# Designing a nanobody against a winged helix-turn-helix domain-containing protein

Target sequence, which may be one domain of the full protein: MDSQSEQILKYLQAGNALTPLEALRKFNCLRLGARIYDLRQQGYVINSLIIKDDISGKRYARYSLVSLN

Starting nanobody (VHH): EVQLLESGGGEVQPGGSLRLSCAASGFTISSYITSWYRQAPGKQREWVSTILPSGRTYYAESVKGRFTISRDNAKNTLYLQMSSLRAEDTAVYYCAKTKDRTNPYFEVDEESLYWGQGTLVTVKP

The predicted pose of the binder on its target:
Amino acid sequence: MDSQSEQILKYLQAGNALTPLEALRKFNCLRLGARIYDLRQQGYVINSLIIKDDISGKRYARYSLVSLN
Amino acid sequence: EVQLLESGGGEVQPGGSLRLSCAASGFTISSYITSWYRQAPGKQREWVSTILPSGRTYYAESVKGRFTISRDNAKNTLYLQMSSLRAEDTAVYYCAKTKDRTNPYFEVDEESLYWGQGTLVTVKP
């Protein structure tokens, strides 16, 4: 797992949710969806909530880690 | 007509407990995926917990071990028992229901859900 994917995983494991803009700002990550796909392939269960911004009308995902006990 | 009516919000001290209720009408609560979400002031709505028709439950990492989702099928009501509350749990809490019985668990569009009106939980500093 590369350093960027590790940073994202640790952030999610701390109980944080993450959007593409936040991933760009915090981790210099241009393709959060691809990193989430990679994490899912490794067996992490990740919730995606698709949000429509009321002002701009743009749609984006907010990701959070699912606890599997 | 589908309706979801949340209640049980209020002010509580850190470490305290609250139980939220979501009275459902217009559908049988045990037949659909139902969930709790929350929105803190100035933040985007985030997923909290989900219960499947099977009764299987899932939790966001941020609430694991502190919150319990449950339902009472006879009362057609969804619950969120919250304990060990922290300042960061301050938010409006919403219950939600999927439009279809076969919706994906964890790839959810806000517009594909029915939403309640919300109930405010404030954890005092």

The site on this winged helix-turn-helix domain-containing protein lies mostly along strands, around target residues I46 to K52 and R59 to L65. It offers backbone hydrogen bonds, hydrophobic side chains such as V45, L49, I50, I51 and V66, and positive charges at R40, R59 and R62.

The nanobody's CDR3 loop pairs with the backbone of target S48 and I50, while its CDR2 meets target V66 to L68. Its framework also takes part, notably through Y37, Q44, E46, W47 and E61. Numbering is sequential along each chain and follows no antibody scheme. All structures and binding effects described here are computed estimates that have not been checked by experiment.

1. What does E107S do in CDR3? The candidate ranks about level with the starting nanobody, which remains the working design. Binder E107 forms a salt bridge with target R40, whereas serine only grazes target S48. That charge pair therefore seems to contribute little.

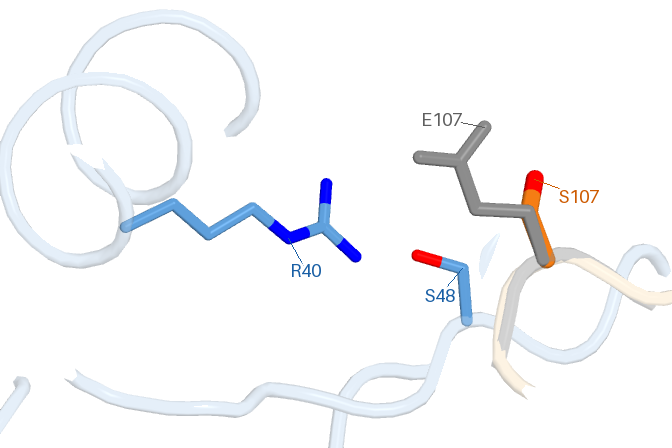
E107S is shown with target R40 and S48, with the old side chain gray, the new one orange and the target residues blue. Here and below, any dashes link polar atoms that lie close in one sampled model; the text follows the consensus of the predictions, so the two can differ.

2. How does Y58L fare in CDR2? The modelled interaction gets weaker. The tyrosine rests against target V66 and L68, and with leucine there the nanobody cannot be placed reliably. Leucine is hydrophobic too, so the result hints that this patch prefers a broad, flat ring.

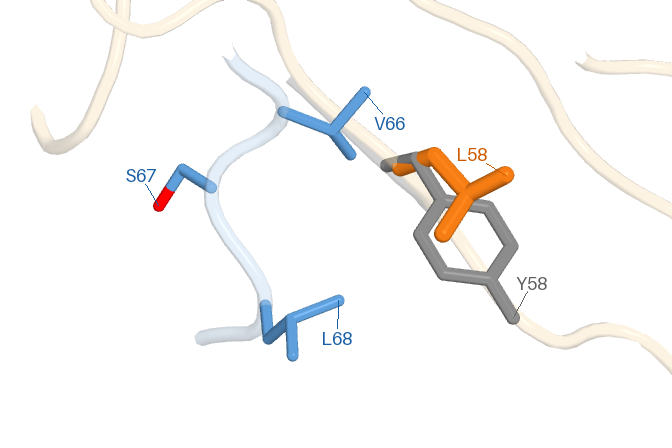
Y58L is shown beside target V66, S67 and L68.

3. What comes of F106L/D109I/E110Y in CDR3? This candidate is less likely to bind, by the model. In the working design, F106 touches target V45, N47 and V66, D109 pairs with target R59, and E110 lies against target L49 and I51. The variant has no dependable pose, so its contacts are unknown, and no single mutation can be blamed.

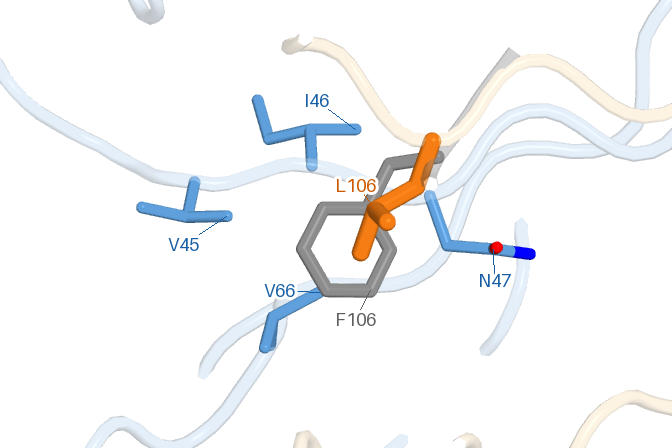
F106L appears with target V45, I46, N47 and V66.

4. What happens with Y105W in CDR3? The modelled interaction gets stronger, and the mutation enters the working design. Tyrosine only brushes target N47, while tryptophan settles against target V45 and V66. Its larger ring system probably covers this hydrophobic patch well enough to offset some losses: binder F106 gives up packing against target V45 and N47, and binder Y58 leaves target L68.

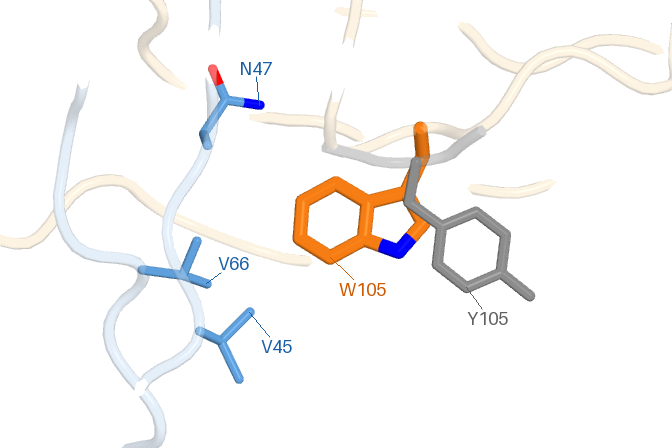
Y105W is drawn with target V45, N47 and V66.

5. Where does W105V/F106W/E110F rank? It ranks lower than the working design. Valine at 105 makes only a glancing contact with target N47, and the tryptophan at 106 takes over target V45 and V66. Binder F110 keeps the backbone hydrogen bond to target I50 but lacks the glutamate's packing against target L49 and I51. A more hydrophobic side chain evidently need not pack better, although the separate effects are unresolved.

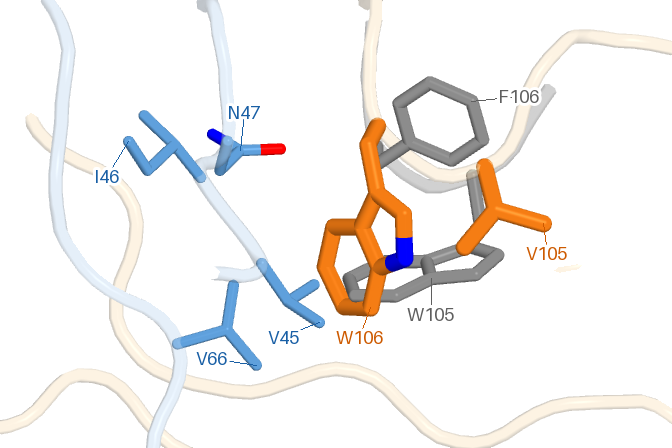
F106W and W105V are shown with target V45, I46, N47 and V66.

6. Does Y59R in CDR2 make a difference? The modelled interaction stays much the same, and the mutation is not kept. Arginine preserves the backbone pairing with target S67 and adds packing and further hydrogen bonding there. Elsewhere, binder Q44 loses target I51 and binder E46 loses its salt bridge to target R62, so gains and losses may cancel.

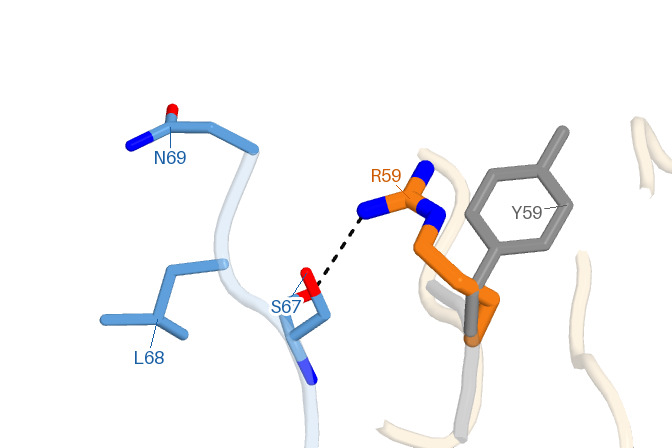
Y59R appears beside target S67, L68 and N69.

7. What is the effect of D109F in CDR3? The candidate is about as likely to bind, by the model, so the working design stands. Aspartate touches target I50 and forms a salt bridge with target R59, while phenylalanine lies against both. An aromatic ring can rest along an arginine side chain, which plausibly compensates for the lost charge pair.

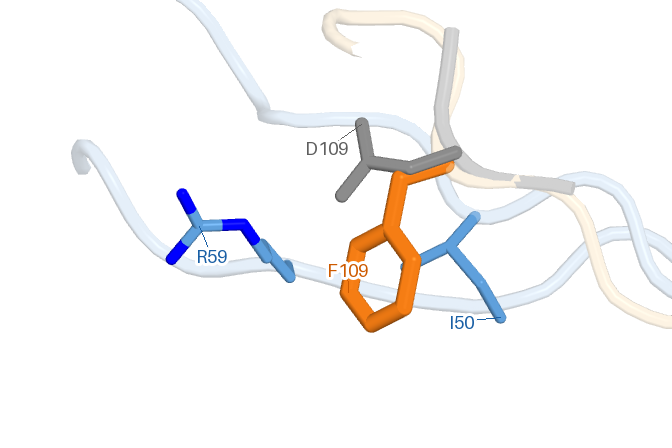
D109F is drawn with target I50 and R59.

8. How does Y58F/Y59R/F106I compare? It ranks about the same and is set aside. Binder F58 still meets target V66, suggesting that the tyrosine hydroxyl is dispensable, and binder R59 adds packing against target S67. Isoleucine at 106 keeps the backbone bond to target S48 and reaches target I46 and N47. Meanwhile, binder W105 gains a hydrogen bond to target N47 and loses contact with target V45.

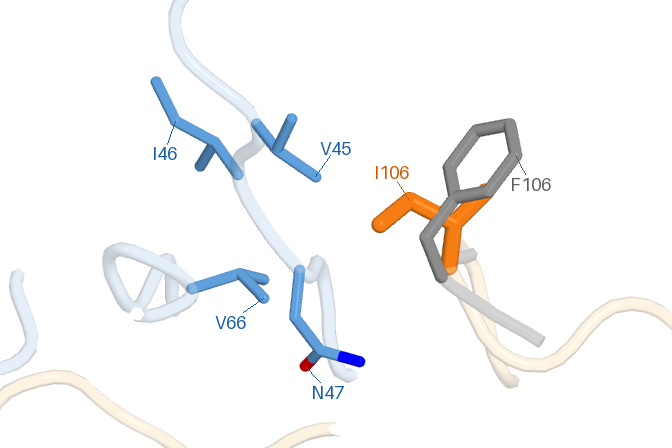
F106I is shown among target V45, I46, N47 and V66.

9. What follows from Y59R/V108W/E110T? The modelled interaction gets far weaker. Binder V108 and E110 normally pair with the backbone of the target strand carrying S48 and I50, but this variant finds no reliable placement. Since Y59R alone changes little, suspicion falls on the CDR3 mutations. Tryptophan may crowd the paired strands, or threonine may be too short to replace the glutamate's packing.

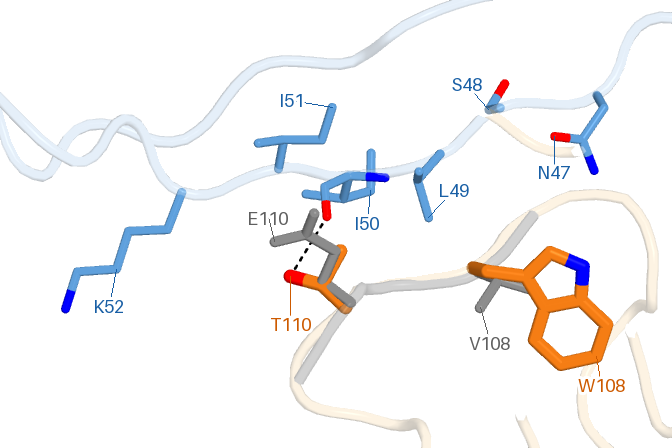
E110T and V108W appear along target N47 to K52.

10. How does CDR3 respond to P104T/W105Y/E111D? The candidate ranks lower. Neither residue at binder position 104 has a lasting target contact, and D111 retains the salt bridge to target R59. The clearest change is at 105, where tyrosine withdraws from target V45 and V66 and binder F106 moves in. Losing the tryptophan is a likely cause, though binder E46 also loses its salt bridge to target R62.

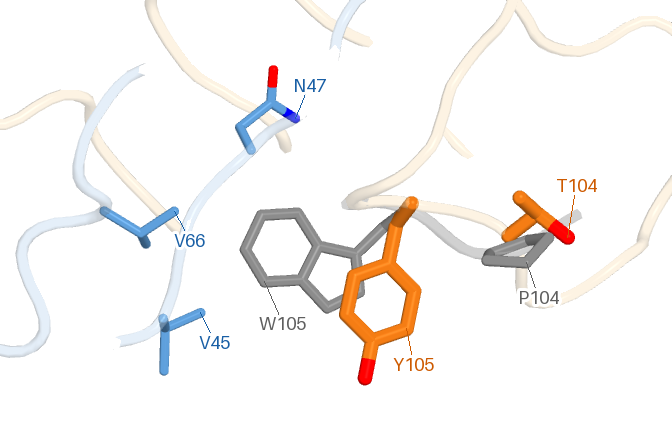
W105Y and P104T are drawn with target V45, N47 and V66.

11. What about Y58N/Y59M/E111L? By the model, this candidate is much less likely to bind. It replaces the ring that touches target V66 with a small polar group and removes the acid that pairs with target R59. Either could matter, as could methionine at the position bonded to target S67, but the predicted pose is too uncertain to tell.

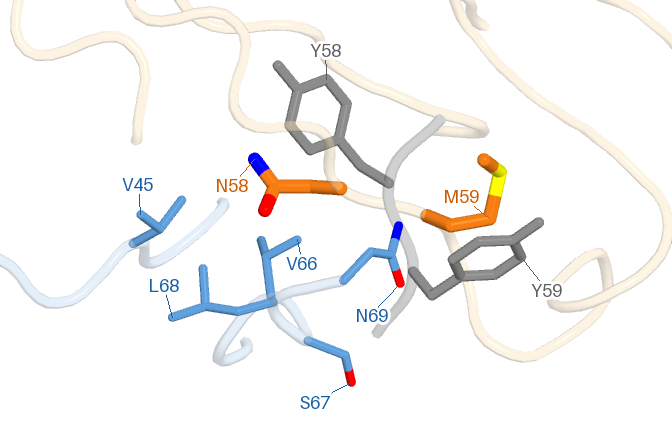
Y58N and Y59M are shown with target V45 and V66 to N69.

12. What does D109S/E110A/E111H do to the interface? The modelled interaction gets weaker. Binder positions 109 and 111 both lose their salt bridges to target R59: serine makes only faint contacts, and histidine lies against target K52. Alanine at 110 holds on to target L49 and the backbone of I50 but misses I51. Removing this much negative charge beside a basic patch is probably costly, and the reduced packing may add to that.

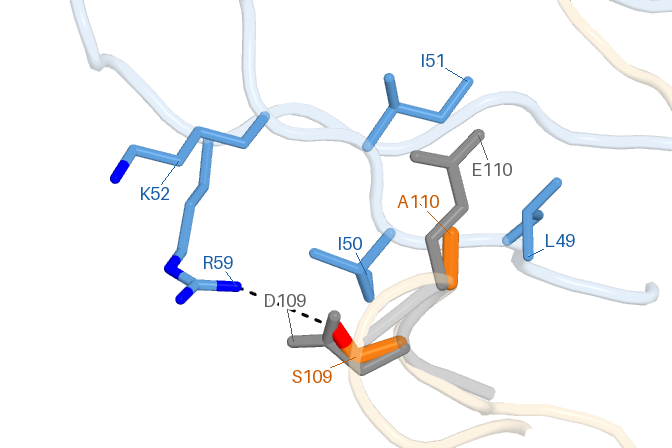
E110A and D109S appear with target L49 to K52 and R59.

13. Where does P104M/W105Y/F106G land? It ranks far lower. The tryptophan that covers target V45 and V66 is gone, as is the phenylalanine that occupies that patch in other designs with Y105. Glycine may also loosen the backbone that pairs with target S48, while the role of methionine at 104 is unclear. These are inferences, as the variant has no trustworthy pose.

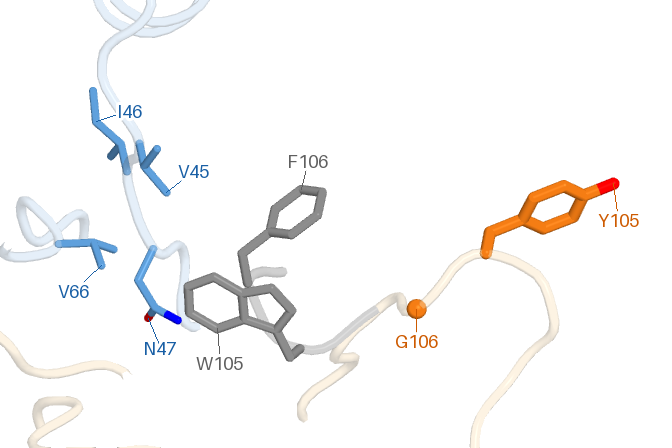
W105Y and F106G, laid onto the earlier design's pose, are shown with target V45, I46, N47 and V66.

14. How does Y59I/F106Y/E110D turn out? It is less likely to bind, by the model. All the mutated positions keep their backbone hydrogen bonds, and binder Y106 reaches target R40. The shorter acid at 110 gains a salt bridge to target R59 but loses packing against target L49. Glutamate's extra length may matter here, though the accompanying mutations prevent a firm conclusion.

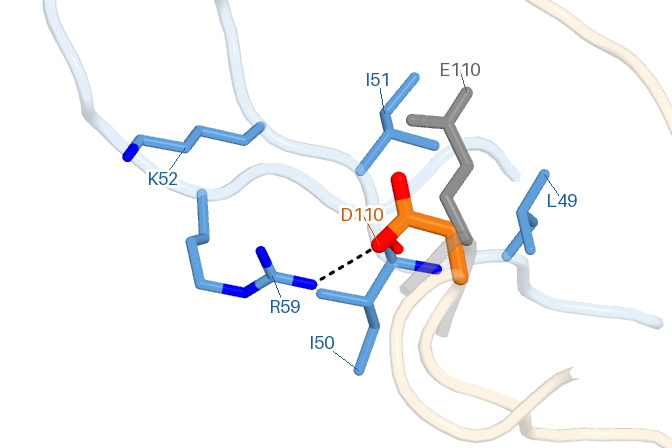
E110D is drawn beside target L49 to K52 and R59.

15. What is the result of Y58R/F106Y/E111Y? The modelled interaction becomes much weaker. A charged, flexible side chain replaces the ring beside target V66, binder position 106 gains a hydroxyl, and position 111 can no longer form a salt bridge with target R59. With no credible placement for the variant, the lost ring and lost acid are only plausible explanations.

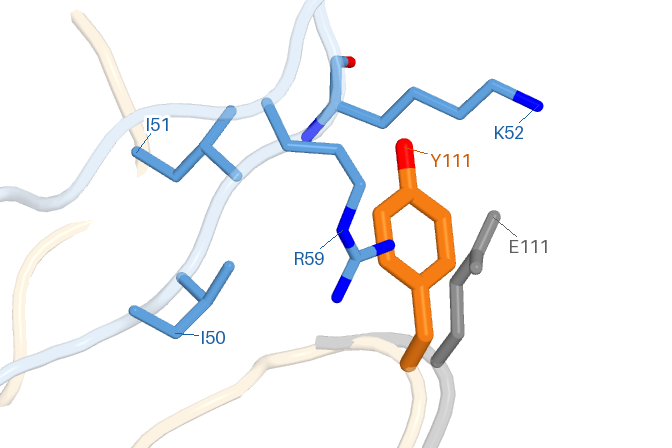
E111Y, laid onto the earlier design's pose, appears with target I50, I51, K52 and R59.

16. What does W105P do on its own? The candidate ranks lower. Proline only skims target N47, leaving target V45 and V66 to binder F106, and the salt bridge between binder E46 and target R62 disappears. Tyrosine and valine at 105 also fail to cover this patch, which points to tryptophan's reach more than to any backbone effect peculiar to proline.

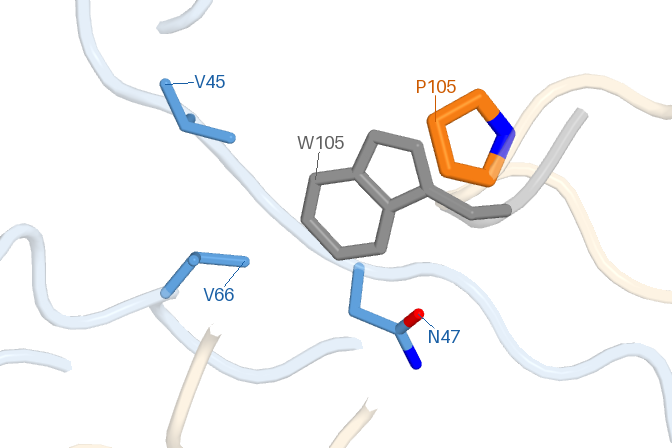
W105P is shown with target V45, N47 and V66.

17. How does F106I/D109F/E111D perform? It is more likely to bind, by the model, and becomes the working design, with W105 retained. Binder I106 adds packing against target I46 and N47, F109 lies against target I50 and R59, and D111 maintains a salt bridge to that arginine. Binder E107 gains contact with target S48 and I50, while W105 trades target V45 for a hydrogen bond to target N47. A closer fit along the strand may explain the gain, but no mutation earns sole credit, as earlier candidates with F106I or D109F only draw level.

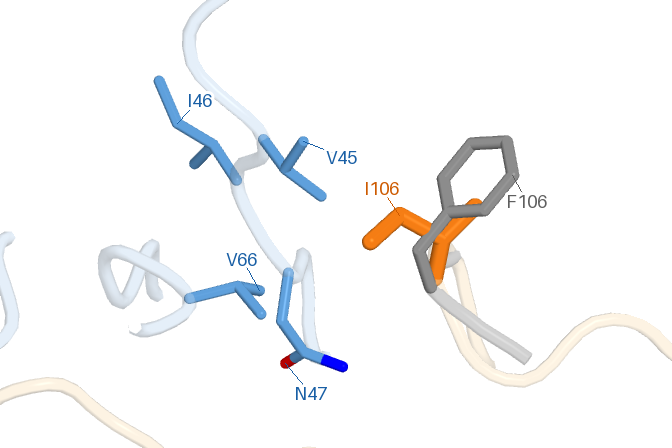
F106I appears beside target V45, I46, N47 and V66.

18. What changes with Y59R/D100G/I106L? The ranking hardly moves, and the working design is unchanged. Leucine at 106 keeps the backbone bond to target S48 but touches target V45 in place of I46 and N47. Binder R59 again rests against target S67, and binder position 100 has no persistent target contact before or after.

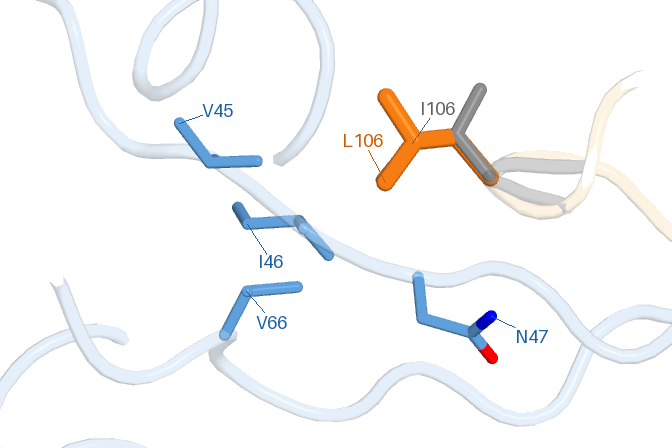
I106L is drawn with target V45, I46, N47 and V66.

19. What does Y59R/D100G/P104N bring? The candidate ranks higher, and its mutations are carried forward. Binder R59 adds packing against target S67, but binder positions 100 and 104 have no stable target contact in either design. Binder I106 even loses its packing against target I46 and N47, and binder R45 loses a hydrogen bond to target R62. The contacts do not explain the gain. Glycine and asparagine might let CDR3 adopt a more comfortable shape, but that is conjecture.

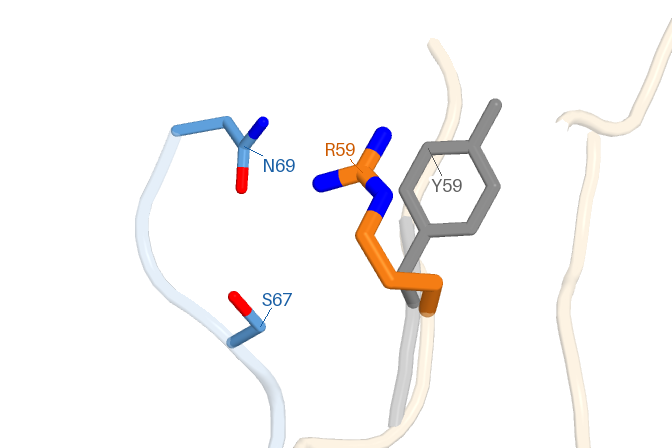
Y59R is shown next to target S67 and N69.

The best design overall carries Y59R/D100G/P104N/Y105W/F106I/D109F/E111D. It ranks far higher than the starting nanobody, and its interface is predicted with confidence.

Its sequence: EVQLLESGGGEVQPGGSLRLSCAASGFTISSYITSWYRQAPGKQREWVSTILPSGRTYRAESVKGRFTISRDNAKNTLYLQMSSLRAEDTAVYYCAKTKGRTNNWIEVFEDSLYWGQGTLVTVKP

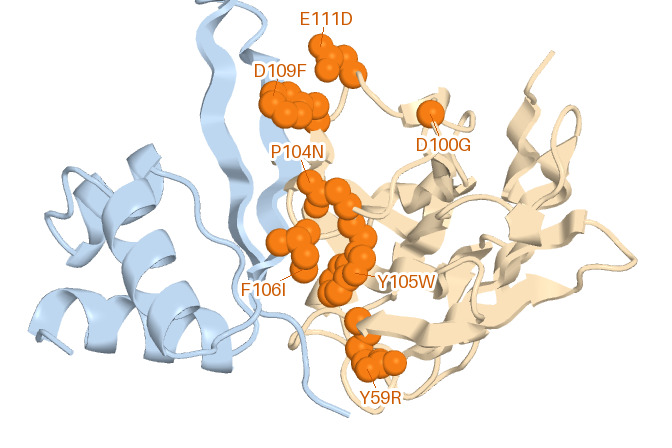
The whole final complex is shown with the target pale blue, the binder pale orange and the side chains that differ from the start as orange spheres.

What, then, does this target want from a binder? The predictions favor a CDR3 whose positions 106, 108 and 110 pair with the backbone of target S48 and I50. The framework supports it, with binder Y37 on target L49, Q44 on target I51 and Y60, E46 on target R62, and W47 on target N47 and V66. No candidate varies those framework positions.

Among the binder's side chains, the clearest predicted preferences are tryptophan at 105 and an aromatic ring at 58, both against target V66. Combined mutations suggest keeping valine at 108, glutamate at 110 and an acid at 111 for target R59. Binder position 106 accommodates phenylalanine, isoleucine or leucine, 109 takes aspartate or phenylalanine, and 59 takes tyrosine or arginine while its backbone pairs with target S67. The predictions argue against shrinking 105 or removing the ring at 58 and, less certainly, against glycine at 106, bulk at 108 or stripping the acids from the end of CDR3.